The starting design is a nanobody modelled against a helical face of Control of competence regulator ComK, YlbF/YmcA, from Brotaphodocola catenula. Every structure and binding verdict here comes from computation, with no experiment behind it.

Target: MKREHSGEIGRRMYPVMQRFRERARAEFVLLQPKLREEMEEAAKASDHYAQLRLELDQRHCIDEMIEKITSAYECELNWTYMAGILDCLRFLEETDGGDFI

Starting design: QVQLVESGGGLVQAGGSLRLSCAASGRTDSIDITGWFRQAPGKEREIVGAISRSGSNTYYADSVRGRVTISRDYAQNTVYLQMNSLKPEDTAVYYCAAARFVLLLSFFSEDNADYWGQGTQVTVSS

Numbering runs sequentially along each chain, without an antibody scheme. The binder's CDR2 sits over the acidic target residues D63, E64 and E67, while its framework residue Y74 rests on target L56 and H60. CDR3 reaches target M39, A42, A43 and S46 with one part of the loop, and R25, L30 and E74 with another. Each candidate makes replacements in the working design, the best binder so far, and is compared with it.

What does L104Y do in CDR3?

Result: It is predicted to boost binding, and is carried forward. Leucine packs only against target E74, whereas tyrosine also reaches T70, Y73 and L77. The broad ring probably covers helix surface that leucine leaves exposed.

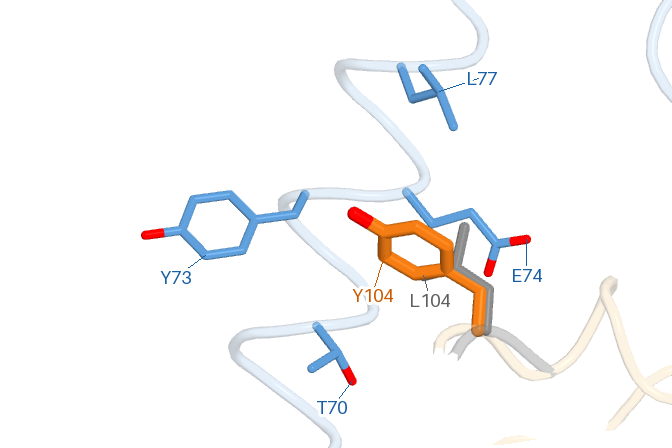
L104Y beside target T70, Y73, E74 and L77, with the old side chain gray, the new one orange and target residues blue. Each close-up shows one of several predicted models, with close polar atoms joined by dashes; the text goes by what most predictions agree on, which may be fewer bonds.

How does S52R fare in CDR2?

Result: Predicted affinity decreases, so serine stays. Serine lies against target E67 and hydrogen-bonds to it; with arginine, the binder has no reliable placement. A positive charge might seem suited to glutamate, but the long side chain may lack room.

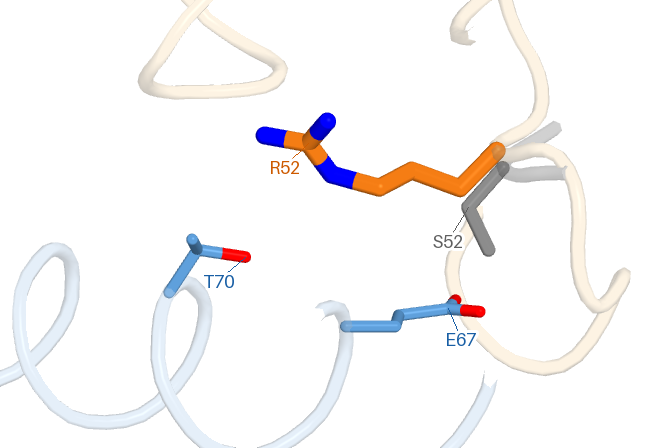
S52R with target E67 and T70.

What happens with Y104N?

Result: This candidate is predicted to bind far worse and is dropped. No dependable model of the complex emerges. Small, polar asparagine presumably cannot reproduce tyrosine's packing across target T70, Y73, E74 and L77.

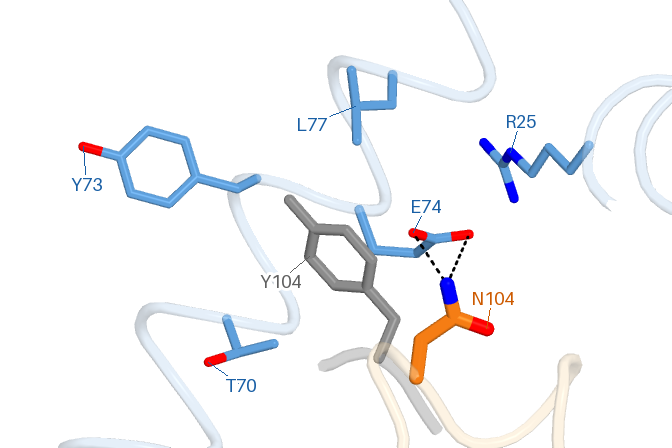
Y104N with target R25, T70, Y73, E74 and L77.

What follows from S54A in CDR2?

Result: Predicted affinity increases, and A54 joins the working design. Alanine gives up serine's side-chain hydrogen bond to target E67 and the backbone bond to H60, but still packs on D63 and E64 and bonds to E67 through the backbone. Binder S56 gains packing and a backbone bond with E67, so the loop may settle better without the hydroxyl.

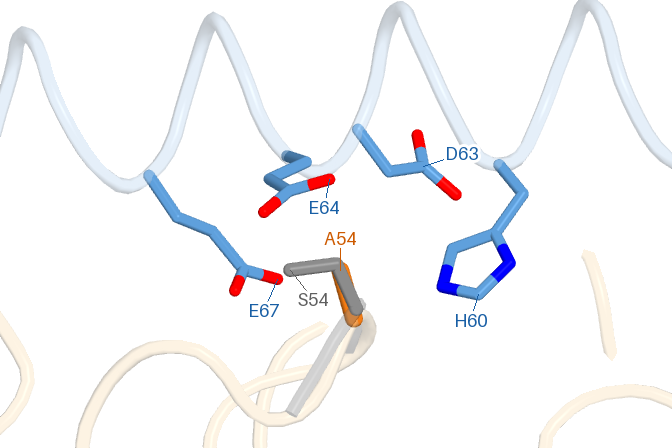
S54A with target H60, D63, E64 and E67.

How do R53E, F101I and L105A act together?

Result: They are predicted to diminish binding sharply and are discarded. The binder's position becomes uncertain. R53E puts a negative charge where arginine forms a salt bridge with target D63, and F101I removes the ring lying on A42, A43 and S46; binder L105 only grazes target E74. Charge repulsion is plausible, but the effects cannot be separated.

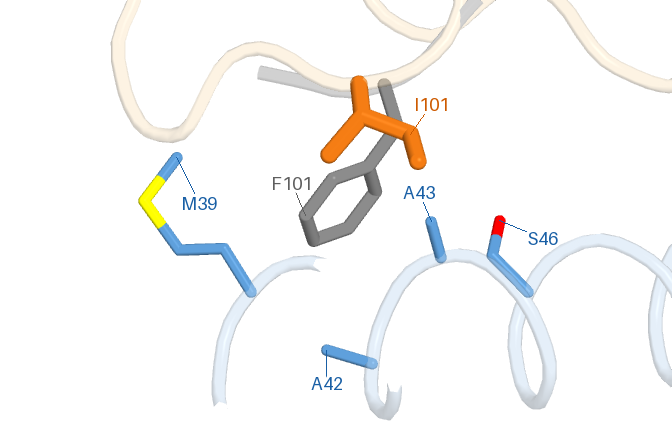
F101I, laid onto the earlier design's pose, with target M39, A42, A43 and S46.

What about S52N?

Result: Predicted affinity falls steeply, and serine again stays. Asparagine could in principle replace serine's hydrogen bond to target E67, yet no convincing pose is found. Both larger residues may crowd the site, though size alone does not explain why asparagine fares worse than arginine.

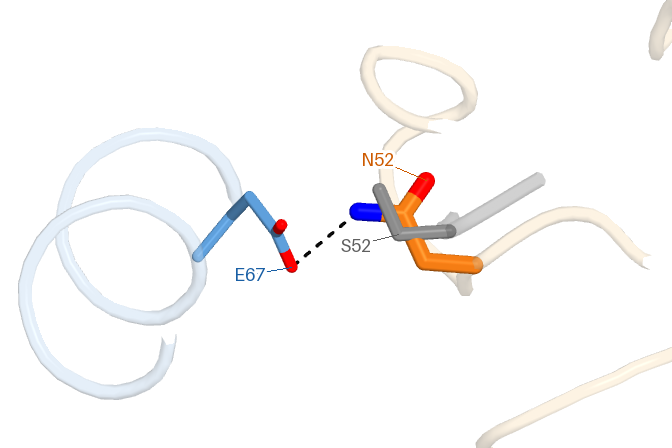
S52N with target E67.

What is the effect of F101L in CDR3?

Result: The candidate is predicted to bind worse and is set aside. Of phenylalanine's target partners A42, A43 and S46, leucine retains only A43. Contacts shift elsewhere too: binder D29 gains target A50, while binder F107 loses target L30. Small target side chains offer a shallow surface that a flat ring seems to cover better.

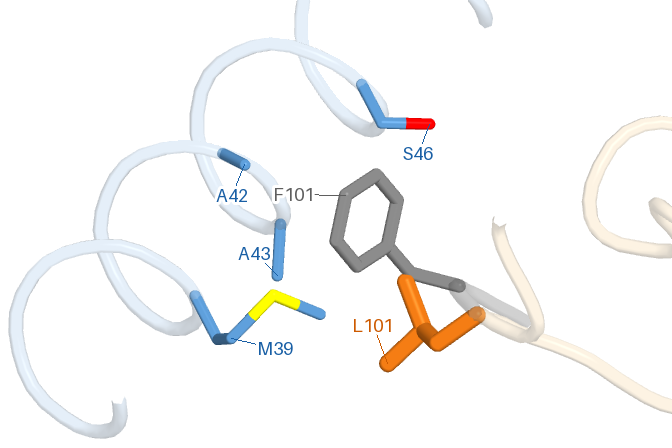
F101L with target M39, A42, A43 and S46.

What comes of combining R53Y, Y104N and F107M?

Result: A large decrease in affinity is predicted, so none is kept. The candidate has no trustworthy pose. It removes the charge paired with target D63, the ring spanning T70 to L77, and the ring against R25 and L30. Y104N could account for the loss, given its showing alone, which leaves the other replacements unjudged.

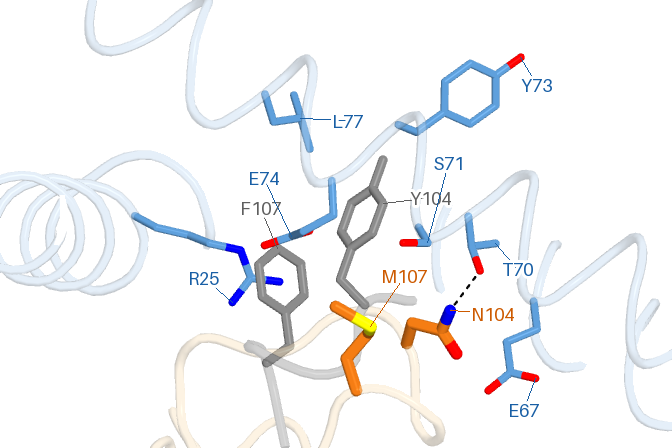
Y104N and F107M with target R25, E67, T70, S71, Y73, E74 and L77.

How does the binder respond to R53P, L105F and S106P?

Result: It is predicted to bind much worse, and the working design stands. The model cannot place it with confidence. The prolines remove the side chains that bond to target D63 and E74 and may distort both loops, while phenylalanine adds bulk where leucine hardly meets the target. No single replacement can be blamed.

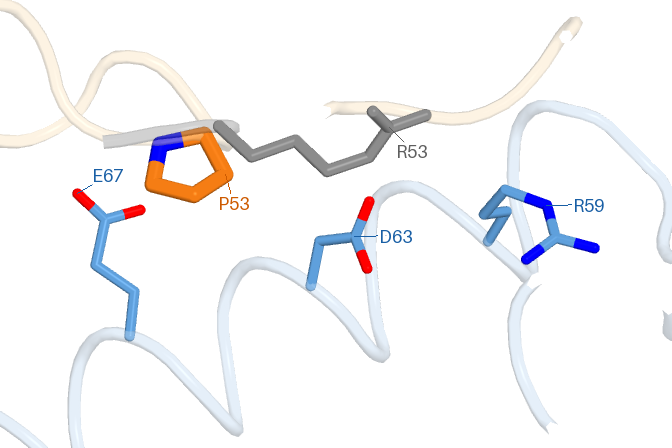
R53P with target R59, D63 and E67.

What does S106V do on its own?

Result: It is predicted to diminish binding greatly, so S106 remains. Serine hydrogen-bonds to target E74, whereas valine merely packs against it. Covering a carboxylate with a nonpolar group while removing its bonding partner is probably costly.

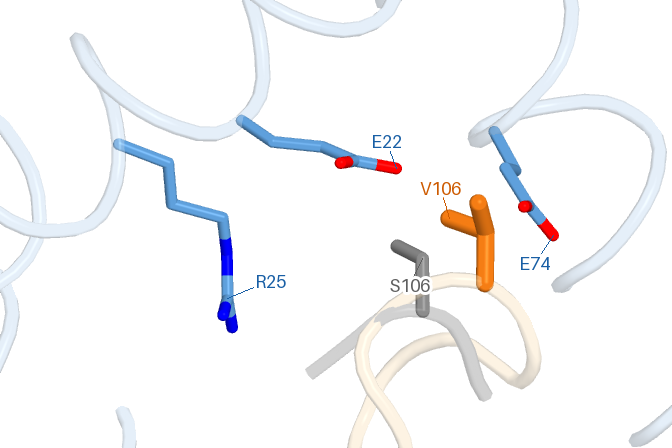
S106V with target E22, R25 and E74.

Where do S52Y, G55S and F107T lead?

Result: Predicted affinity drops a long way, and the set is left behind. No reliable arrangement is found. Binder positions 52 and 55 both grow beside target E67, which G55 only brushes, and threonine replaces the ring on target R25 and L30. Crowding at 52 would fit the earlier candidates, but is not isolated here.

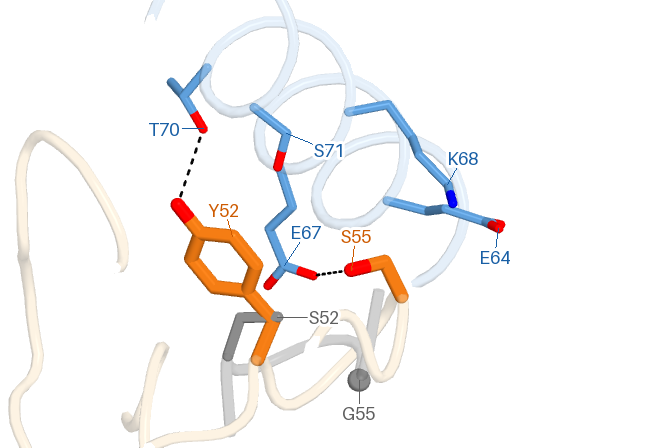
S52Y and G55S with target E64, E67, K68, T70 and S71.

What happens with A54S, N57L and L103Q?

Result: This combination is predicted to bind worse and is not adopted. S54 regains its bonds to target H60 and E67, while binder S56 loses its packing and backbone bond with E67, reversing the earlier gain. L57 trades a hydrogen bond to target E67's backbone for packing on E67 and S71. Q103 only skims target M39, where leucine packs. Each may contribute.

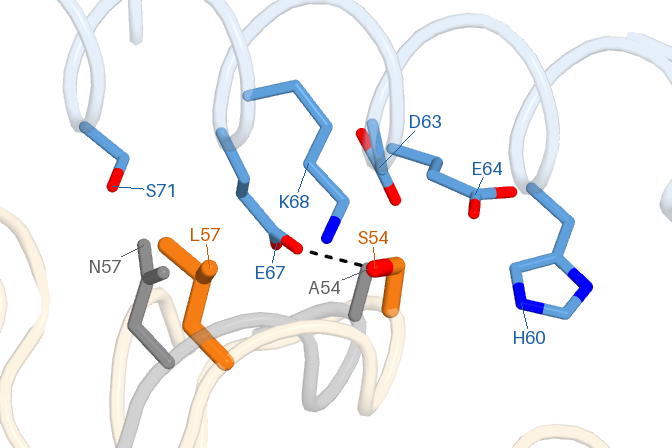
A54S and N57L with target H60, D63, E64, E67, K68 and S71.

How does F101Q compare?

Result: It is predicted to diminish binding, and phenylalanine stays. Glutamine scarcely reaches target A43 and misses A42 and S46, while binder L103 loses its packing on target M39. With both nonpolar leucine and polar glutamine falling short, the ring's breadth seems to matter.

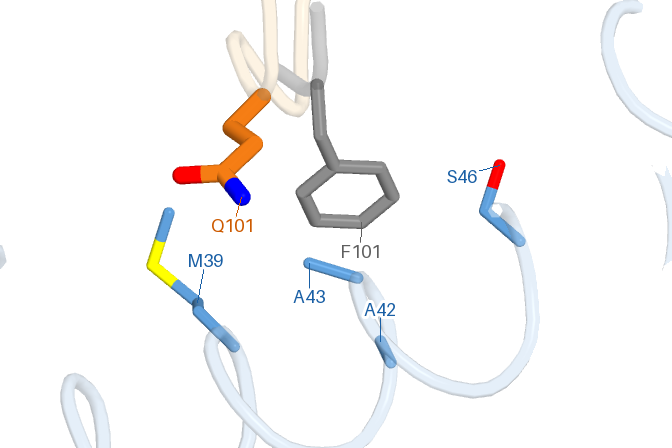
F101Q with target M39, A42, A43 and S46.

What do R27H, S52G and F107Y do together?

Result: The candidate is predicted to bind better and becomes the working design. Binder position 27, in CDR1, has no steady target contact before or after. G52 gives up serine's hydrogen bond to target E67, and Y107 preserves the packing on target R25 and L30.

Elsewhere, binder D29 gains a salt bridge with target R59, and binder R53 reaches target I66. Binder S56 gains a hydrogen bond to target E64, while it and N57 lose contacts with target E67. Glycine may let CDR2 reseat, but credit belongs to the whole set.

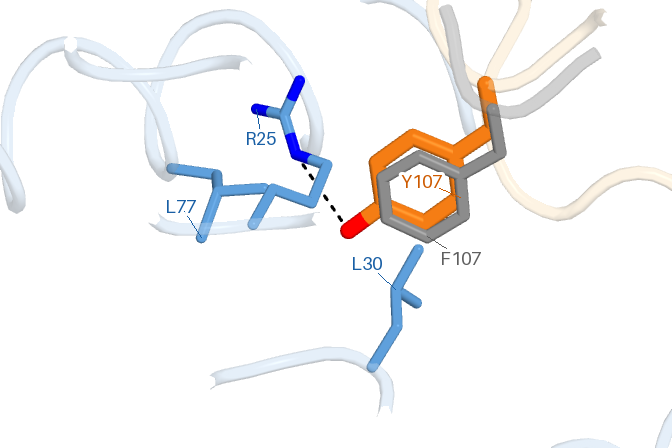
F107Y with target R25, L30 and L77.

What is the effect of R53A?

Result: Predicted affinity decreases, so arginine is retained. Alanine still touches target D63 but loses the salt bridge and the packing on I66. New hydrogen bonds, including binder Y59 to target E22 and binder R65 to target Q18, apparently do not compensate. Arginine likely contributes both charge and reach.

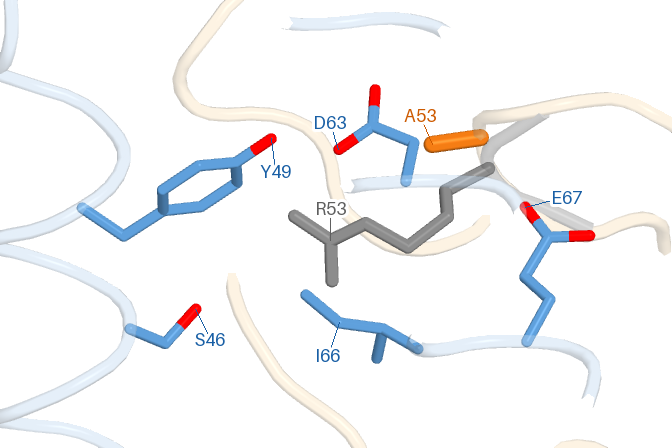
R53A with target S46, Y49, D63, I66 and E67.

What does S30A do in CDR1?

Result: Predicted affinity is essentially unchanged, and the working design keeps serine. Either residue makes only glancing contact with target A50, so the hydroxyl probably matters little.

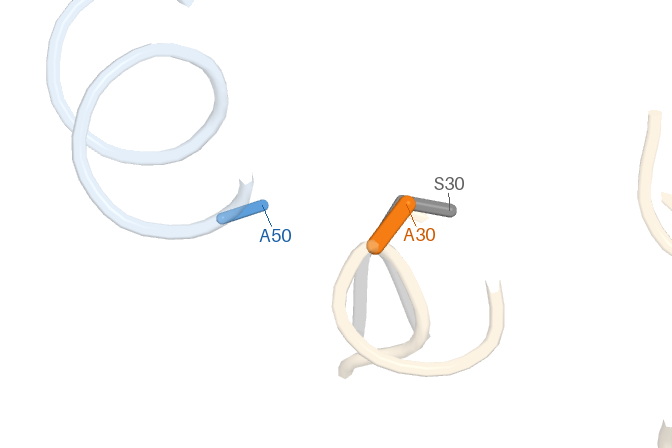
S30A with target A50.

The best design overall carries R27H, S52G, S54A, L104Y and F107Y. It is predicted to bind far better than the start, with moderate confidence in the modelled interface.

Final design: QVQLVESGGGLVQAGGSLRLSCAASGHTDSIDITGWFRQAPGKEREIVGAIGRAGSNTYYADSVRGRVTISRDYAQNTVYLQMNSLKPEDTAVYYCAAARFVLYLSYFSEDNADYWGQGTQVTVSS

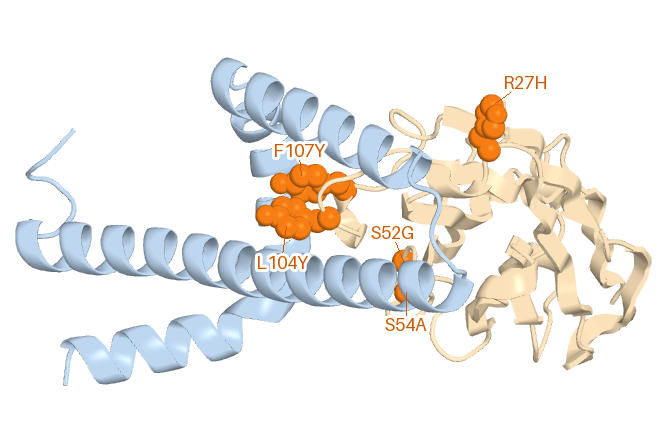
The final complex, with the target pale blue, the binder pale orange and side chains that differ from the start as orange spheres.

For this target, the predictions favor aromatic rings in CDR3: phenylalanine at binder position 101 over target A42, A43 and S46, and tyrosine at 104 across target T70, Y73, E74 and L77. The best design also has a ring at 107 against target R25 and L30, and leucine at 103 on target M39, though neither position is tested alone.

On the acidic surface, they favor binder R53 paired with target D63 and the hydroxyl of binder S106 bonded to target E74. Small residues suit binder positions 52 and 54, with the CDR2 backbone supplying hydrogen bonds to target E67. Binder D29 against target R59, and framework Y74 against target L56, H60 and D63, add contacts that no replacement probes.

The predictions argue against enlarging binder position 52, removing the rings at 101 or 104, stripping arginine from 53, or putting a nonpolar side chain at 106.